Substitutions in a minibinder against a Sporothrix stress-response A/B barrel domain-containing protein

Target sequence: MTITHVVLLQFKDSADAEGLKAGLEQFLNLTQTCVHPTTQKPYVLSMQGGKDTSIEHFQNGHTHAFVAEFATVEDLEYYVKEDPVHQAFLRDTFPLVEKITTMNFESGKL

Starting minibinder, 90 residues: SEEDEDVLELLQRTMKVFRQMIRFIKEVKSLKAAKRVIRMNGRQLGALIQVLLRHAKKRSRKVRRQVRREARRMRRAFRRIARRVLRRLQ

Predicted starting complex, target first:
């Protein structure tokens, strides 16, 4: 059973379009570039994401969503807390972000 | 070995992402955007190379040399292209 990691982002109105596009494309590349510290293998099983196209207007100001999957809680914790590629990405992306909401779950555990 | 192969695969993924970075940097239209895109991709490339070099330390001499060589090539090419783009847009 995998762990699903959901990230909702509201980017600042002042964020430049080219910088935003570059950051978001790097986010999608993390499946290729984040590797486990001991095995050197990719451990981010998938990353999907994009700009909101909802029509219900319940997005609460969020502009983009990303959904990642991990095999274990330990992999997710390494990704969030320690992975140097992810940390470098966050360092450049956070200044463009107004609001962030995250959730983690295992499918079917209600 | 399998570990040598894993590091070489990471090198290939890094080189693919590096080529994408270079394409983005070359396509930027304004100086302000170029400075941001270069800083963002430079930090990312630095992190990728640091991870590559760390994993290569325990690999064969052939793998260590190849990783070091390609990391130097990517760093030099990135700096050269970044300077050229900034000069063009100023």

The site lay mainly on two helical stretches of the target, Glu18 to Thr33 and Pro84 to Leu96, with loop residues such as Val35, Lys41 and Pro42 alongside. The binder met it with two helices and their connecting loop. All structures and binding changes described here were computed, not measured. Each variant was made from the best design so far, called the reference, and compared with it.

Binding was evaluated for Leu48Ala, in the binder's second helix, which was predicted to help. Leucine had packed against target Thr33 and Val85. Alanine kept Thr33, while binder Val17 gained contact with target Gln32 and Thr33, suggesting that the smaller side chain let the first helix settle closer. This variant became the reference.

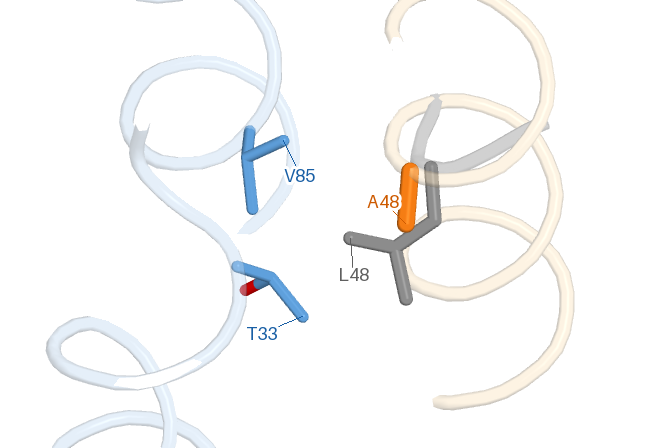
Leu48Ala beside target Thr33 and Val85, with the old side chain gray, the new one orange and target residues blue. Each close-up shows one of several predicted models, with close polar atoms joined by dashes; a bond that most other predictions lack is treated as absent in the text.

Phe24Arg and His55Thr were modeled together and appeared to enhance binding. In the first helix, phenylalanine had rested on target Lys21 and Ala22, whereas arginine formed a salt bridge with target Glu25 despite the like charge of Lys21 nearby. In the second, threonine kept histidine's contact with target Gln40 but lost Pro37. Binder Glu2 also lost its salt bridge to target Lys41. The new charge pair was a plausible source of the gain, but neither substitution was tested alone. Both were carried forward.

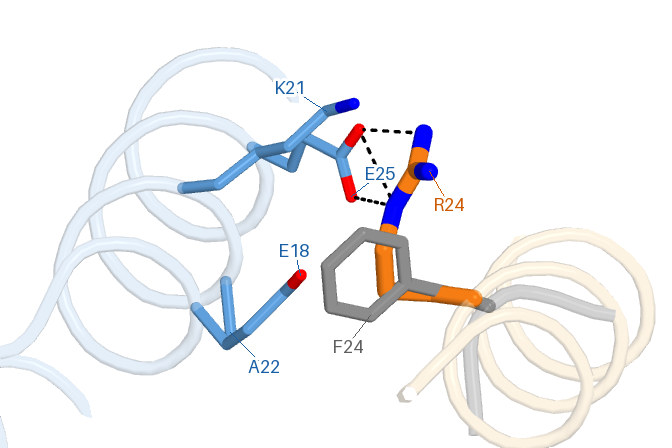
Phe24Arg with target Glu18, Lys21, Ala22 and Glu25.

The Asp6Gly variant looked like a wash in the prediction. Aspartate, early in the first helix, had formed a salt bridge with target Lys41, and glycine made no steady contact. That pairing apparently contributed little, as is common for exposed charges. The reference was kept.

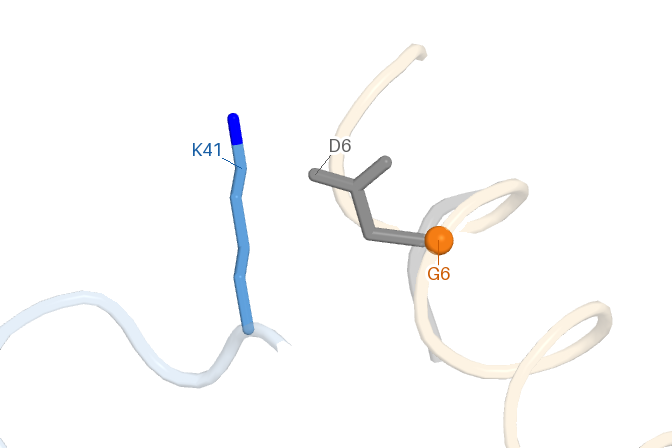
Asp6Gly with target Lys41.

Leu10Arg with Arg13Thr, both in the first helix, made for a far worse predicted binder. The new arginine still lay against target Val35, but put a charge beside a nonpolar side chain. Threonine kept target Gln32 and lost Pro42, and binder Ala48 came off target Thr33. Either substitution could have been responsible, and neither was retained.

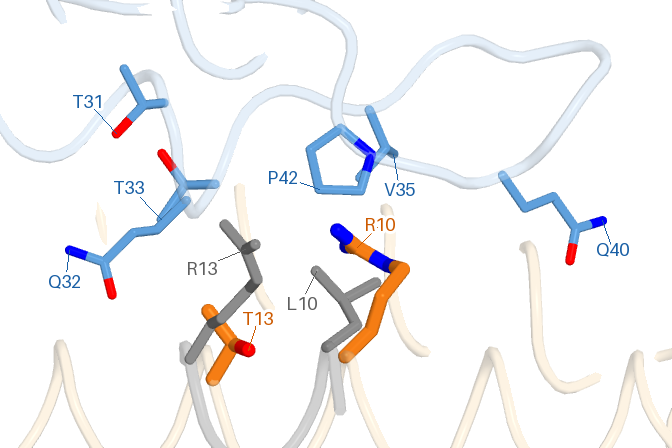
Leu10Arg and Arg13Thr with target Gln32, Thr33, Val35 and Pro42.

The variant with Val17His and Arg36Asn was expected to bind far more weakly than the reference. Valine, in the first helix, had packed against target Asn29 and Gln32, and arginine, in the second, against target Gly19 and Leu96. The variant could not be placed reliably on the target, so there were no new contacts to explain the loss. It was dropped.

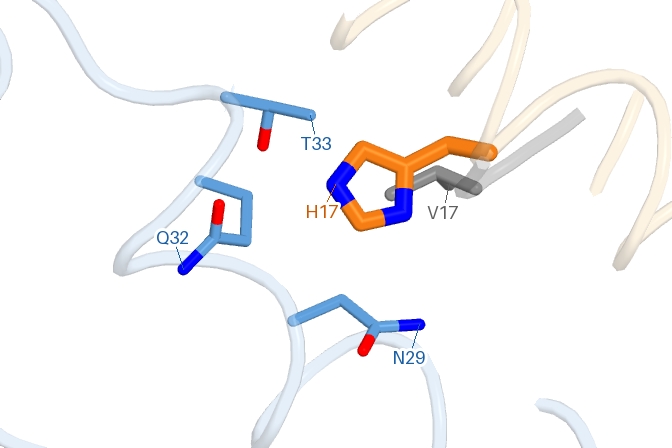
Val17His with target Asn29, Gln32 and Thr33.

Val28Ile, in the binder's connecting loop, left predicted binding about as it was. Both side chains touched target Glu18, and the extra carbon found no new partner. Binder Arg36 lost contact with target Gly19 at no evident cost. Valine stayed.

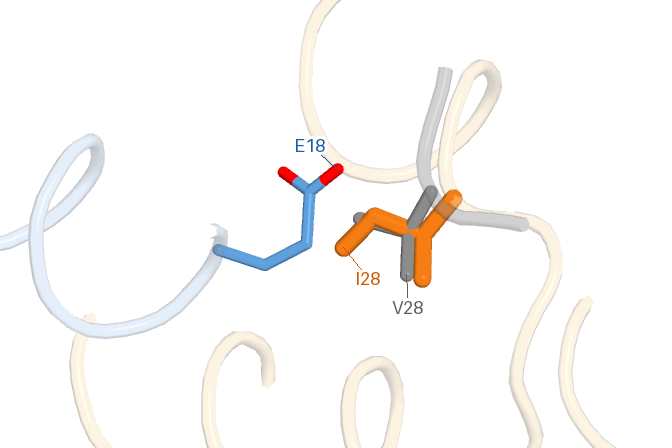
Val28Ile with target Glu18.

Binding was evaluated for Arg13Leu, which was predicted to hurt it greatly. Arginine had lain against target Gln32 and Pro42, which leucine only grazed. Binder Gln44 also lost target Gln26, although binder Val37 and Asn41 gained contacts. Arginine's reach probably mattered here, which would also fit the earlier variant containing threonine. The reference stood.

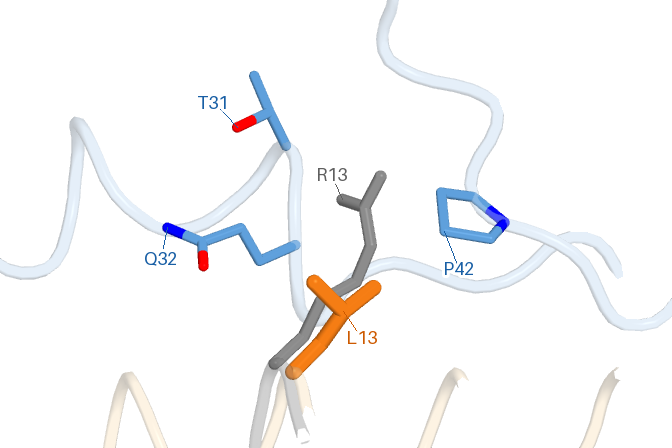
Arg13Leu with target Thr31, Gln32 and Pro42.

Asp6Ala was modeled next and appeared to leave binding essentially unaffected. Like glycine, alanine gave up the salt bridge to target Lys41 and held no lasting contact. Two replacements with very different helix preferences thus agreed that the bridge seemed dispensable. The substitution was not adopted.

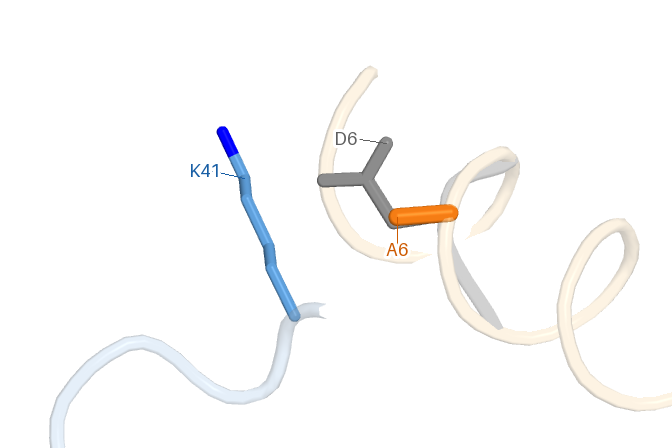
Asp6Ala with target Lys41.

Arg39Gln, in the second helix, looked like neither a gain nor a loss in computed binding. The salt bridge to target Asp92 gave way to a glancing contact. Elsewhere, binder Arg54 gained contacts with target Val35 and Pro37, and binder Arg36 lost target Gly19. The bridge was perhaps minor, or its loss was offset. The reference did not change.

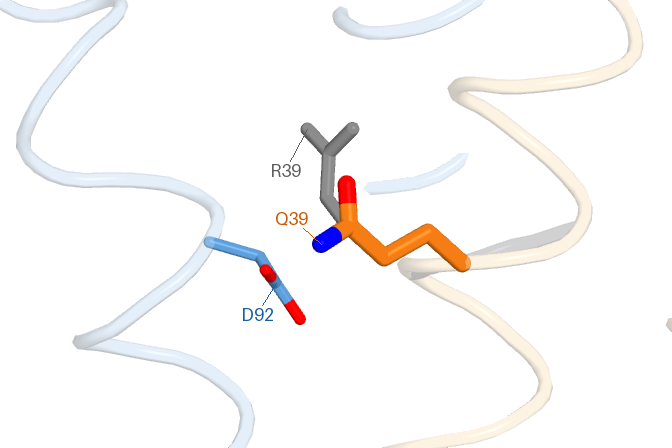
Arg39Gln with target Asp92.

Together, Leu10Tyr and Val37Gln made for a much poorer binder in the prediction. Tyrosine kept target Val35 and added packing and a backbone hydrogen bond with target Thr33, which binder Ala48 no longer touched. Glutamine, in the second helix, sat on target Ala22 as valine had. The contacts did not clearly explain the loss, though either larger side chain might have held the helices away. Both were discarded.

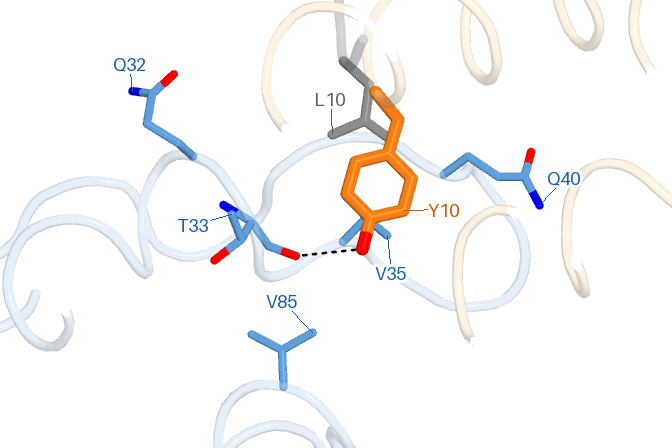
Leu10Tyr with target Gln32, Thr33, Val35 and Gln40.

The variant combining Gln20Lys and Ala47Gly was predicted to show far weaker binding than the reference. Glutamine, in the first helix, had hydrogen-bonded to target Asn29, and alanine, in the second, had packed against target Val85. No dependable bound arrangement emerged. Lysine cannot accept a hydrogen bond through its side chain, and glycine tends to loosen helices, but either explanation remained conjecture. Neither substitution was kept.

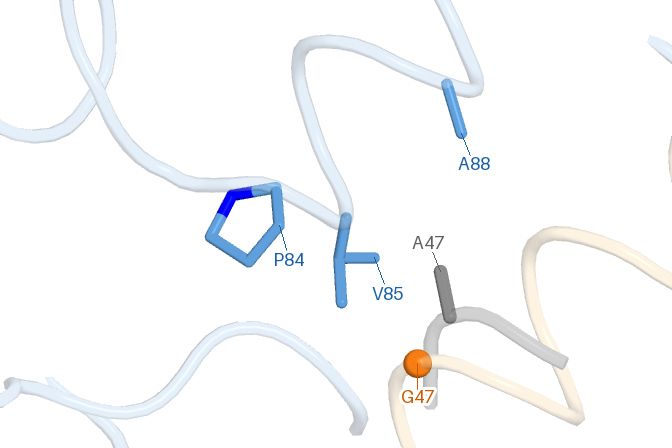
Ala47Gly with target Pro84, Val85 and Ala88.

Gln44Ser, in the binder's second helix, strengthened predicted binding. Glutamine had touched target Gln26 and Phe89 and hydrogen-bonded to the backbone of target Val85. Serine kept only Phe89, and binder Met40 and Arg43 lost some packing. However, binder Arg13 gained a hydrogen bond to the backbone of target Gln32, and binder Gln20 gained one to target Glu25. The shorter side chain may have let the first helix seat better. This variant became the reference.

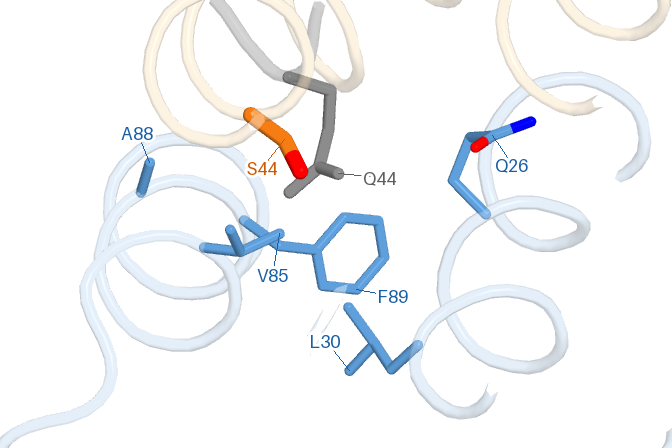
Gln44Ser with target Gln26, Val85 and Phe89.

Binding was evaluated for Ser30Asp with Met40Asn, which hurt it severely in the prediction. Binder position 30, in the loop, only brushed the target before and after, although aspartate brought a like charge toward target Glu18. Methionine, in the second helix, had nestled among target Leu20, Gly23, Leu24, Thr93 and Leu96, whereas asparagine reached only target Asp92. Lost nonpolar packing seemed the likelier cause, but this pair could not establish that. It was set aside.

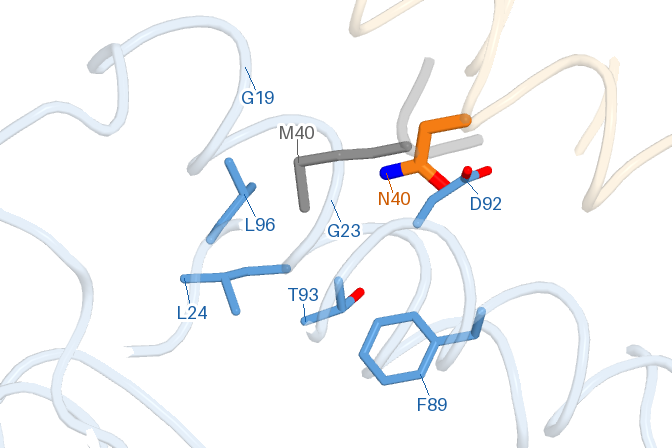
Met40Asn with target Gly23, Leu24, Asp92, Thr93 and Leu96.

Met40His was modeled alone and appeared to impair binding greatly. Histidine touched target Gly23, Phe89 and Asp92 but none of the leucines that methionine had reached. Binder Val37 and Asn41 also lost their hold on target Gly23. A rigid, polar ring apparently could not follow methionine's flexible chain between the target helices, and the reference remained.

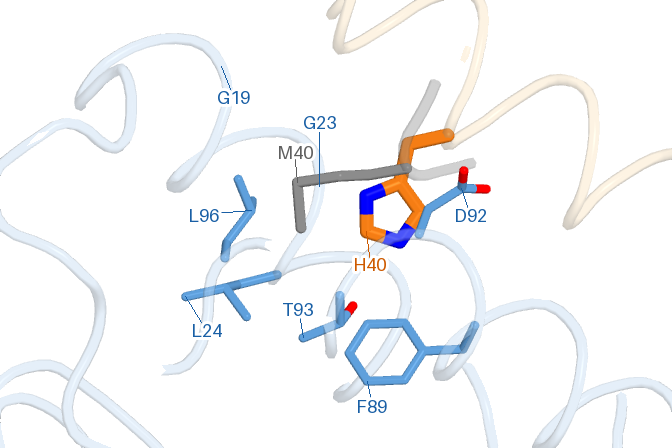
Met40His with target Gly23, Leu24, Phe89, Asp92 and Leu96.

The Ala33Val variant looked like a step backward in predicted binding. Near the start of the second helix, alanine had rested on target Glu18, while valine met target Gly19 instead. Binder Val28 lost its packing against target Glu18, and binder Lys29 lost its backbone hydrogen bond to the same residue. The branched side chain probably nudged the loop away. Alanine was kept.

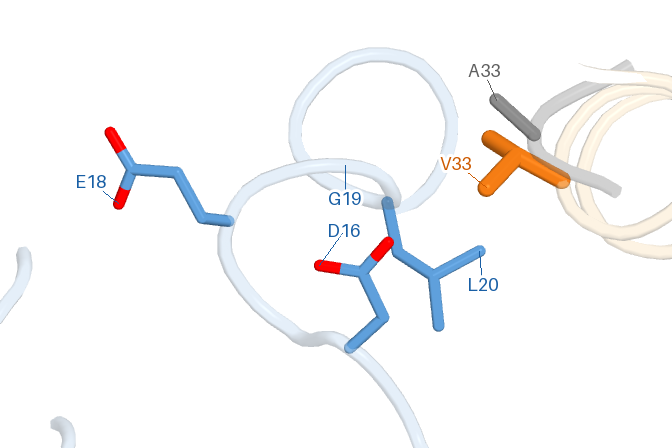
Ala33Val with target Asp16, Glu18, Gly19 and Leu20.

Against the target, Met40Tyr made for a far worse modeled binder. Tyrosine packed against target Gly23, Phe89, Asp92 and Thr93 and hydrogen-bonded to the last. Like histidine, it missed the leucines and cost binder Val37 and Asn41 their contacts with target Gly23. A new hydrogen bond seemingly could not replace the nonpolar fit, and methionine stayed.

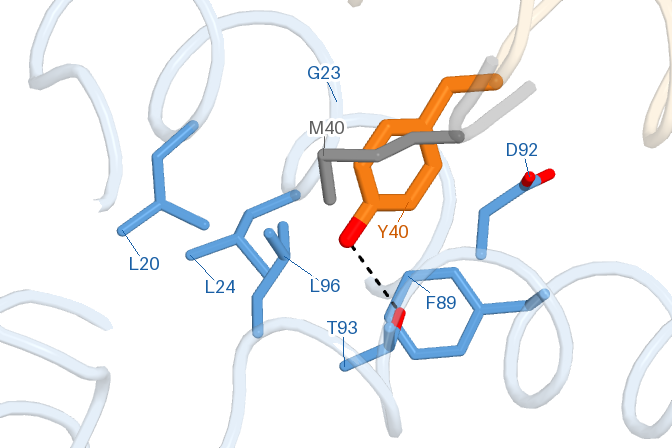
Met40Tyr with target Leu20, Leu24, Phe89, Thr93 and Leu96.

The Arg39Ala variant was expected to bind on par with the reference. In this reference the arginine only skimmed target Asp92, and alanine did likewise. As with glutamine earlier, the result suggested that this side chain mattered little. The reference was unchanged.

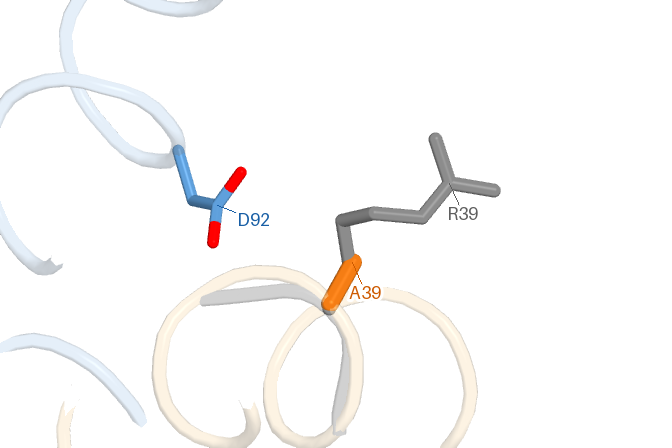
Arg39Ala with target Asp92.

Thr14Gln and Val37Tyr, in the binder's first and second helices, sharply weakened predicted binding. Threonine had hardly reached target Thr33, while glutamine packed against it and hydrogen-bonded to its backbone. Tyrosine kept valine's contacts with target Ala22 and Gly23. However, the hydrogen bonds from binder Arg13 to target Gln32 and from binder Gln20 to target Glu25 disappeared. Added bulk at either position may have shifted the first helix. Neither was carried forward.

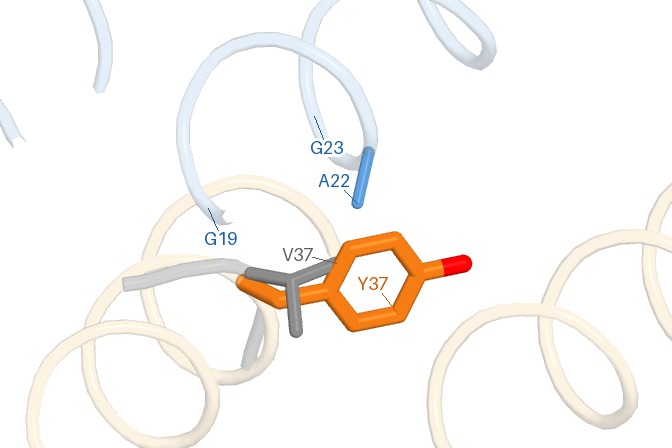
Val37Tyr with target Gly19, Ala22 and Gly23.

The best design overall carried Phe24Arg, Gln44Ser, Leu48Ala and His55Thr. It was predicted to bind far better than the start, with a confidently modeled interface.

Final sequence: SEEDEDVLELLQRTMKVFRQMIRRIKEVKSLKAAKRVIRMNGRSLGAAIQVLLRTAKKRSRKVRRQVRREARRMRRAFRRIARRVLRRLQ

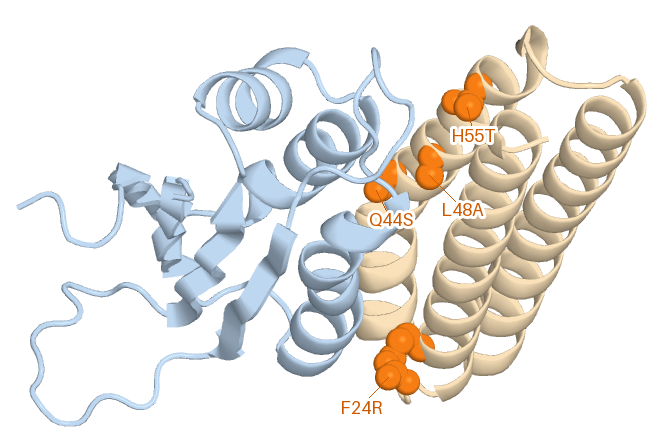
The whole final complex, with the target pale blue, the binder pale orange and side chains that differ from the start as orange spheres.

For this target, the predictions most clearly favored a flexible, nonpolar methionine at binder position 40, reaching target Leu20, Leu24 and Leu96, and a long arginine at binder position 13, spanning target Gln32 and Pro42. They also favored small side chains at binder positions 33, 44 and 48, namely alanine, serine and alanine. Binder Arg24, facing target Glu25, and binder Thr55, facing target Gln40, were favored as a pair. Support for keeping binder Leu10, Thr14, Val17, Gln20, Arg36, Val37 and Ala47 was less direct, because each was changed only alongside another residue.

Binder positions 6 and 39 tolerated losing their charges, and position 28 accepted isoleucine. The predictions argued against polar or aromatic replacements for binder Met40, shortening binder Arg13, and adding bulk where the binder's helices lay close to the target, even when the larger residue offered a new hydrogen bond.